# Reshaping a minibinder for a bacterial universal stress protein

The site on this bacterial universal stress protein mixes helices, strands and loops, with greasy side chains lying among charged and polar ones. Covering such a surface is a chemical trade: burying hydrocarbon pays, but a polar group stripped of water needs a new partner. Our candidate is an 86-residue minibinder. All structures here are computed, so every effect on binding is a prediction, not a measurement.

Target sequence: MKLLVATDLSDSASTMIERAQAIAKTLSAEVWLVHVVEPDPDIIGITTRPKSVRDTIAEKFHGEHRKLQALAEGMRNQGLKVTALLVQGTTAEKILHEASKLAVDMIVIGTPGRGAVYQLLVENVVKEILQQSPYPVLVIPRHGHTT

Starting binder: MSLYMPGPPRKDGSRIDALFQPDPDDPDLVRVWLRLRAPGVSAGEDDPNAEEREVKVSVAEAERLIDQVPENRRAKAKAALALLRQ

Here is the predicted structure of the unmutated complex.
Amino acid sequence: MKLLVATDLSDSASTMIERAQAIAKTLSAEVWLVHVVEPDPDIIGITTRPKSVRDTIAEKFHGEHRKLQALAEGMRNQGLKVTALLVQGTTAEKILHEASKLAVDMIVIGTPGRGAVYQLLVENVVKEILQQSPYPVLVIPRHGHTT
Amino acid sequence: MSLYMPGPPRKDGSRIDALFQPDPDDPDLVRVWLRLRAPGVSAGEDDPNAEEREVKVSVAEAERLIDQVPENRRAKAKAALALLRQ
């Protein structure tokens, strides 16, 4: 069983990752931990920017890579088979593309909202994934009061 | 935690999507939010003819809703539904 777990690397991502770990253990699933870096206009023109700006952009990208690898290593320490992917593109498009390429059984995503049905259908990355996903999607809210 | 199940296209091209959530008041029940989508309408698109309904069902009834998906996904979706109750 293959799970694609999308993370935004926020400070609250550890709560979603802990829930995803428990789910993956229960399902005996292999995990594909994905973070999508959306193109920045400054990155596109990086060779024309001052060196100090280019160094700041590169350091941010390396910081995101390190965070993703740390999360993946934490999951591996829990006995899971985990592959970390840092990809560039439009978030929902790349998540769905990787899900199709890997033939995943389920997508797992976090939401910044309280997990209310109405909020899942409002314009955002979650809505775009739900619109187009042919796979089941498990939505994990950040707020700790949902069961 | 919520489980979203996109519905397969029906004969007329419409879809019934389901969102499953644990019932906060009864652990033996599952809340199911159903949305009928017209052909070609995305889940987040405004459709004045969209029909939406919330029902409270037993776990067995929720599993029957899952049986409408392709066979290769049924067991995995049922396992995920069981996780909502934990």

Each mutant is compared with the parent, the best design so far. The starting binder has no reliably modeled position on the target.

## Arginine at 4, glycine at 50

Arginine in place of the binder's Tyr4, with glycine in place of Ala50, is predicted to diminish binding. These replacements add charge to the first strand and flexibility to a loop. Neither parent nor mutant docks convincingly, so contacts cannot explain the difference.

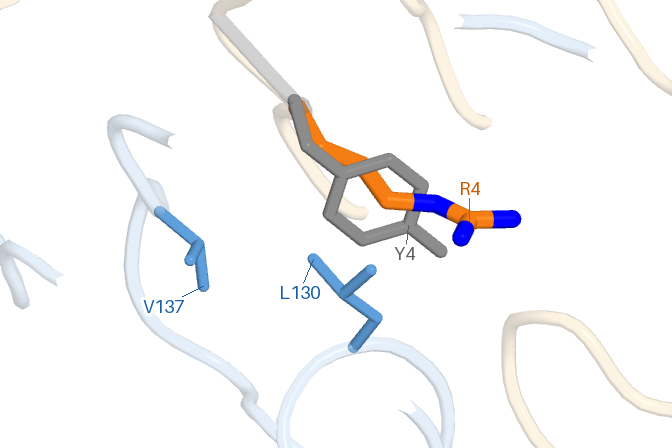
Arginine in place of Tyr4 near target Leu130 and Val137, with the old side chain gray, the new one orange and target residues blue. In every panel, a dashed line is a polar contact in that particular model; the discussion ignores those that don't recur across predictions.

## Glutamine at 4, glycine at 22, lysine at 73

With glutamine in place of Tyr4, glycine in place of Pro22 and lysine in place of Arg73, predicted binding is weaker. The changes span two strands and the second helix. Placement remains uncertain, leaving the cause open.

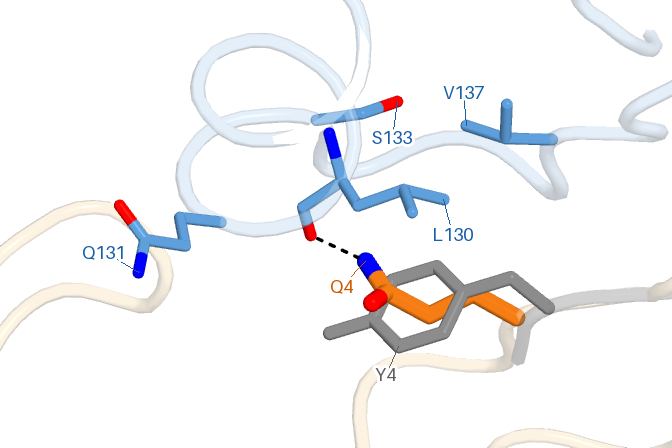
Glutamine in place of Tyr4, with target Leu130, Gln131, Ser133 and Val137.

## Glutamate at 3, glycine at 80, isoleucine at 84

Glutamate in place of Leu3, glycine in place of Ala80 and isoleucine in place of Leu84 together diminish predicted binding. Glycine and isoleucine generally suit a helix less well than the residues they replace, but there is no trustworthy interface to interpret.

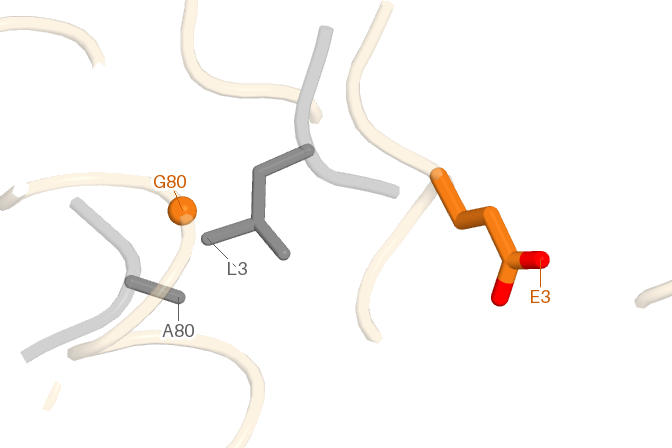
Glutamate in place of Leu3 and glycine in place of Ala80, with the old binder overlaid on the new pose and no target residue close enough to draw.

## Phenylalanine at 4, leucine at 5

Phenylalanine in place of Tyr4 and leucine in place of Met5 are predicted to boost binding. A defined pose now appears. The binder's Phe4 rests against target Leu130 and Val137 and forms a backbone-to-backbone hydrogen bond with Val137, while its Leu5 covers target Pro136.

Dropping tyrosine's hydroxyl plausibly suits this nonpolar patch, although the two replacements share the credit. This mutant becomes the parent.

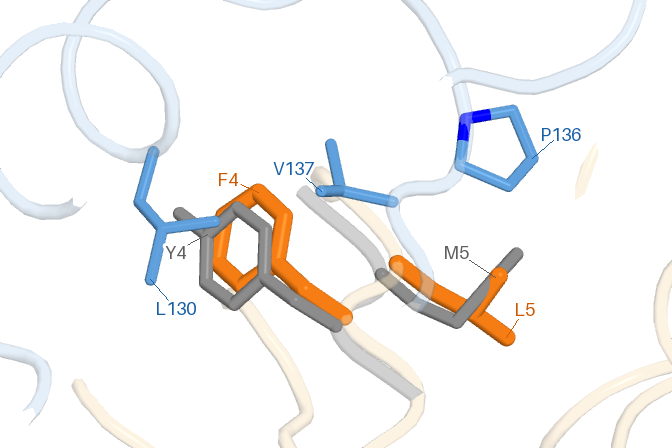
Phenylalanine in place of Tyr4 and leucine in place of Met5, with target Leu130, Pro136 and Val137.

## Tyrosine at 3 and 19, glutamine at 45

Predicted binding is much weaker with tyrosine in place of both Leu3 and Leu19 and glutamine in place of Glu45. In the parent, Leu3 meets target Leu138, Leu19 meets target Val117 and Leu120, and the loop residue Glu45 has no lasting contact. The mutant loses its defined pose, perhaps because larger, hydroxyl-bearing rings fit these greasy spots poorly.

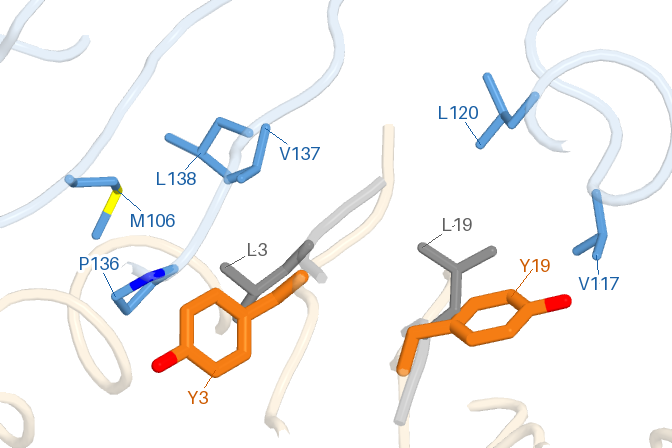
Tyrosines in place of Leu3 and Leu19, overlaid on the parent's pose, with target Val117, Leu120 and Leu138.

## Asparagine at 4, lysine at 5

Asparagine in place of Phe4, paired with lysine in place of Leu5, sharply diminishes predicted binding. The parent's side chains cover target Leu130, Val137 and Pro136, whereas the mutant cannot be placed reliably. An amide and a charged amine probably give up too much hydration on that nonpolar surface.

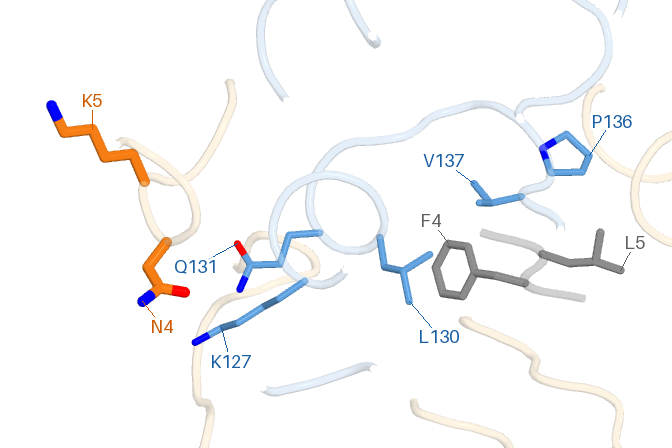
Asparagine in place of Phe4 and lysine in place of Leu5, overlaid on the parent's pose, with target Leu130, Pro136 and Val137.

## Lysine at 35

Lysine in place of Arg35 leaves predicted binding about the same. The arginine, on the binder's third strand, only grazes target Leu121, and lysine makes no persistent contact. Little seems to be at stake here, and the parent stays.

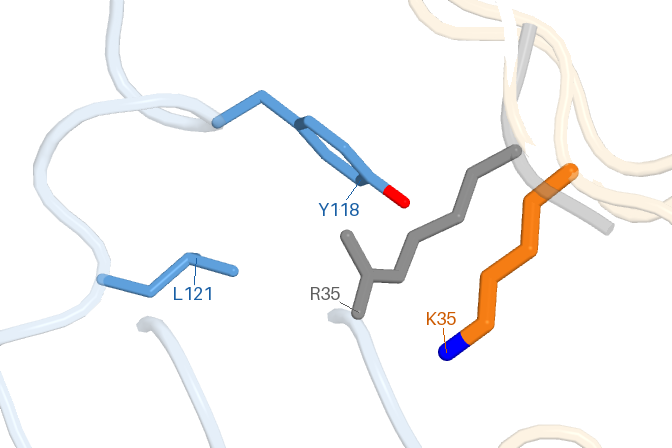
Lysine in place of Arg35, with target Tyr118 and Leu121.

## Tryptophan at 80

Tryptophan in place of Ala80 is predicted to diminish binding greatly. The alanine sits on the binder's second helix, against target Met106, and with tryptophan no dependable pose remains. The likely reason is space: a methyl group fits where a double ring would push the helix away.

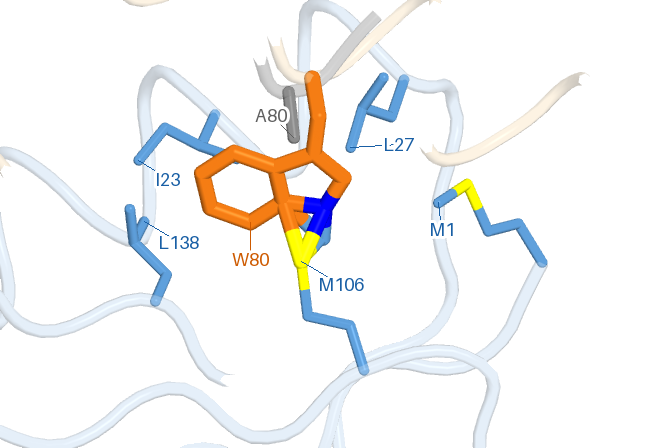
Tryptophan in place of Ala80, with target Ile23, Leu27, Met106 and Leu138.

## Phenylalanine at 5, glycine at 52, serine at 73

Combining phenylalanine in place of Leu5, glycine in place of Glu52 and serine in place of Arg73 makes little difference to predicted binding. Phe5 still covers target Pro136. Gly52 gives up a marginal touch on target Leu121, and Ser73 loses arginine's contact with Pro136 and its hydrogen bond to the target's Pro134 backbone.

Elsewhere, binder Leu3 and Ala43 reach target Met106 and Gln131 respectively, while binder Asp46 loses a salt bridge to target Lys127. Gains and losses may cancel, and the parent is kept.

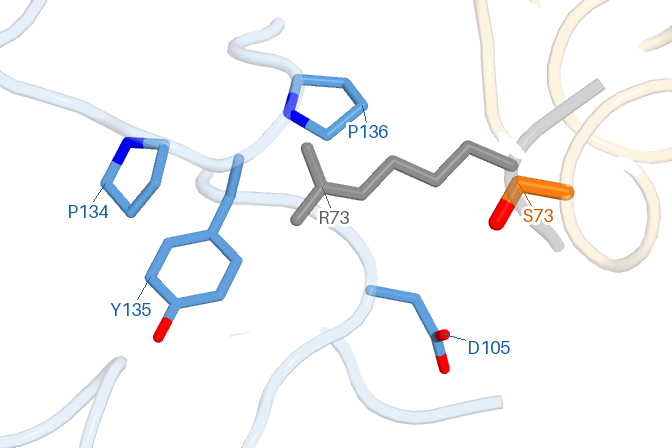
Serine in place of Arg73, with target Asp105, Pro134, Tyr135 and Pro136.

## Asparagine at 1, isoleucine at 6

Asparagine in place of the binder's Met1 and isoleucine in place of Pro6 make predicted binding far weaker. These loop residues flank the first strand. The methionine lies against target Ile23, Leu138 and Ile140, and the proline against target Ser133, Pro134 and Tyr135. The mutant has no settled position, which could reflect lost hydrophobic cover, lost proline rigidity or both.

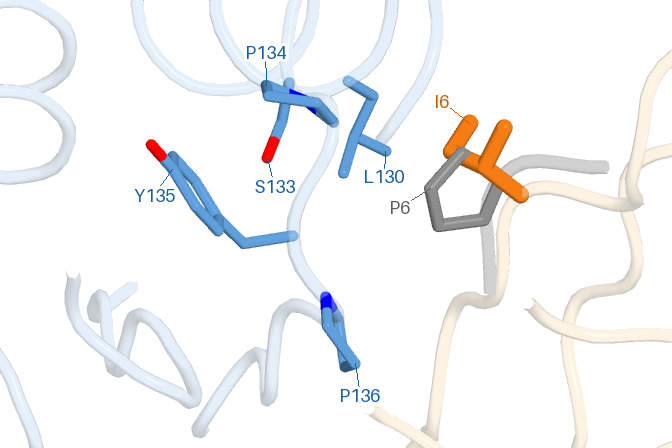
Isoleucine in place of Pro6, overlaid on the parent's pose, with target Ser133, Pro134 and Tyr135.

## Arginine at 4, methionine at 5

With arginine in place of Phe4 and methionine in place of Leu5, predicted binding drops steeply. The defined pose disappears, and with it the contacts to target Leu130, Pro136 and Val137. Charge on this patch is a plausible culprit, but the return to methionine may also matter.

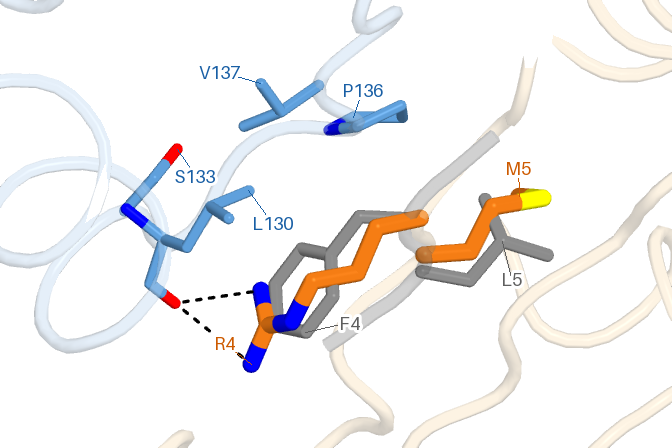
Arginine in place of Phe4 and methionine in place of Leu5, with target Leu130, Pro136 and Val137.

## Methionine at 76

Methionine in place of Lys76 is predicted to boost binding. The lysine, on the second helix, touches the target's Met1 and forms a salt bridge with its Asp105. Methionine gives up the bridge but still touches both residues, and also reaches target Leu27 and Met106.

The added nonpolar contact apparently outweighs the ion pair, whose partners are both well served by water. This mutant is the new parent.

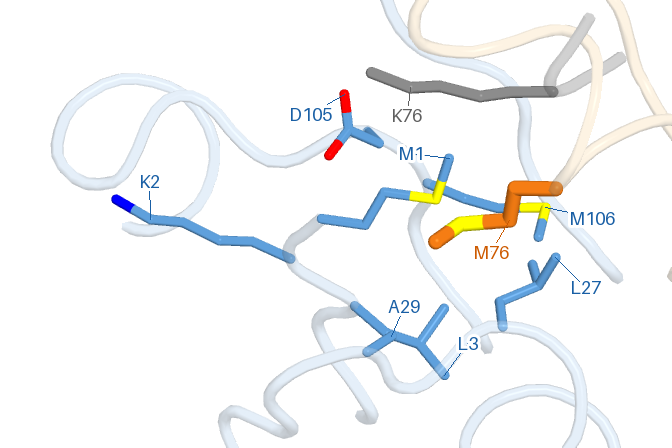
Methionine in place of Lys76, with target Met1, Leu27, Asp105 and Met106.

## Alanine at 2

Predicted binding is essentially unchanged by alanine in place of Ser2. This first-strand residue keeps its hydrogen bond to target Val139, which joins the backbones and needs no hydroxyl. Binder Leu19, Gln21 and Trp33 lose their respective contacts with target Leu120, Gly115 and Val117, at no evident cost. The parent retains serine.

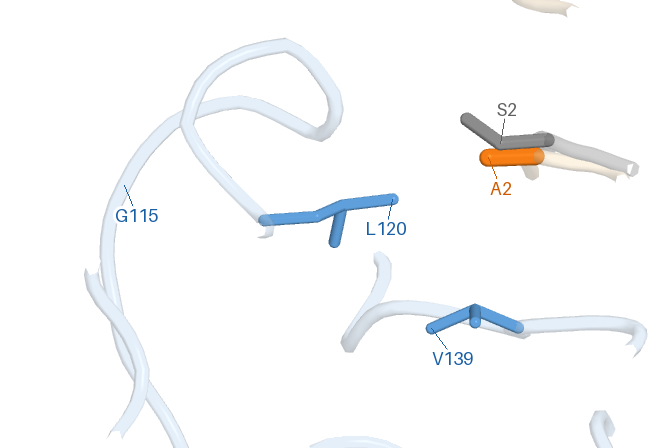
Alanine in place of Ser2, with target Gly115, Leu120 and Val139.

## Histidine at 73

Histidine in place of Arg73 has no clear effect on predicted binding. In this parent, arginine lies against target Tyr135 and Pro136, and histidine does likewise. A full positive charge seems unnecessary here, though the replacement is not carried forward.

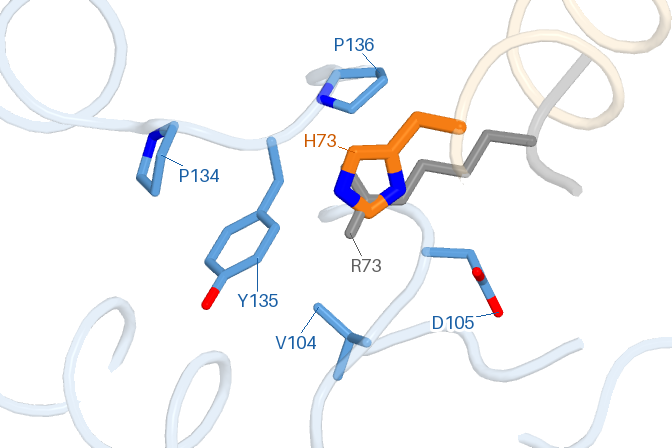
Histidine in place of Arg73, with target Pro134, Tyr135 and Pro136.

## Arginine at 72, tryptophan at 73, proline at 76

Predicted binding is stronger with arginine in place of Asn72, tryptophan in place of Arg73 and proline in place of Met76, all on the second helix. Asn72 only brushes target Met1 and Asp105, whereas Arg72 forms a salt bridge with Asp105 and hydrogen bonds to the target backbone at Ala103 and Val104. Trp73 keeps the contacts with target Tyr135 and Pro136 and spreads onto Asp105 and Pro134.

Pro76 retains only target Met1, surrendering Leu27, Asp105 and Met106. Farther along, binder Ala79 gains target Ile23, and binder Leu83 shifts from Ile23 to target Arg19. The new polar network and broad ring may outweigh what proline loses, but no replacement can be credited alone. All three pass into the parent.

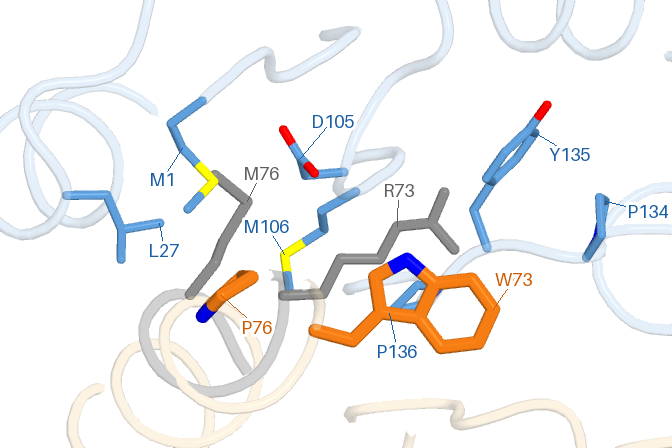
Tryptophan in place of Arg73 and proline in place of Met76, with target Met1, Asp105, Pro134, Tyr135 and Pro136.

## Methionine at 21, isoleucine at 65

Methionine in place of Gln21 and isoleucine in place of Leu65 leave predicted binding roughly level. Position 21, on the second strand, trades a hydrogen bond to the target's Gly115 backbone for contact with target Val117, while binder Leu19 loses target Leu120. Position 65, on the first helix, has no stable target contact either way. The exchange looks even, and the parent stands.

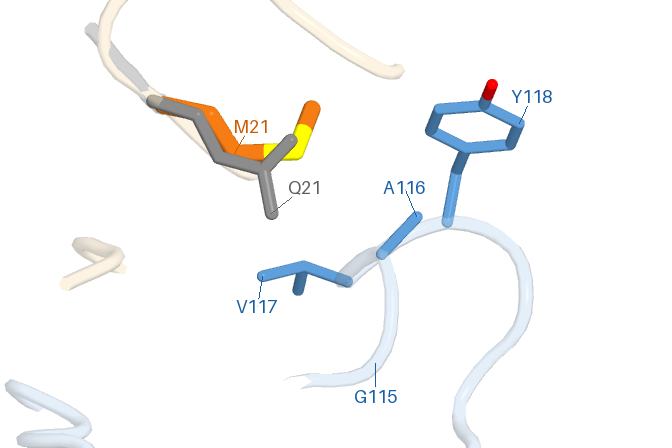
Methionine in place of Gln21, with target Gly115, Ala116, Val117 and Tyr118.

## What this target asks of a binder

The best design carries Phe4, Leu5, Arg72, Trp73 and Pro76. Its modeled interface is well defined, and its predicted binding is far stronger than the starting binder's.

Final binder: MSLFLPGPPRKDGSRIDALFQPDPDDPDLVRVWLRLRAPGVSAGEDDPNAEEREVKVSVAEAERLIDQVPERWRAPAKAALALLRQ

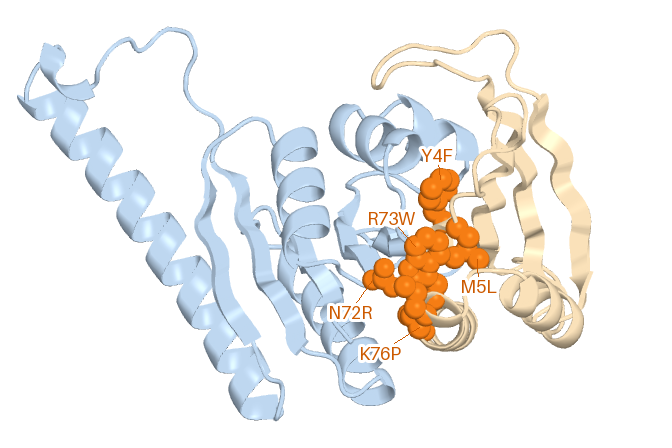
The whole final complex, with the target pale blue, the binder pale orange and side chains that differ from the start as orange spheres.

The predictions favor a binder strand that pairs with the target backbone, through positions 2 and 4 to target Val139 and Val137. Its side chains and their neighbors are mostly nonpolar: phenylalanine at 4 over target Leu130 and Val137, leucine or perhaps phenylalanine at 5 over Pro136, methionine at 1 by Leu138 and Ile140, and proline at 6 by Pro134 and Tyr135. Binder Leu19 and Trp33 add cover on target Val117.

On the second helix, the predictions favor a small alanine at 80 and the combination of arginine at 72, facing target Asp105, tryptophan at 73, across target Pro134 to Pro136, and proline at 76. Taken alone, position 76 prefers methionine to lysine.

They argue against bulk at 80 and, from combined replacements only, against polar or charged side chains at 1, 4 and 5 and tyrosines at 3 and 19.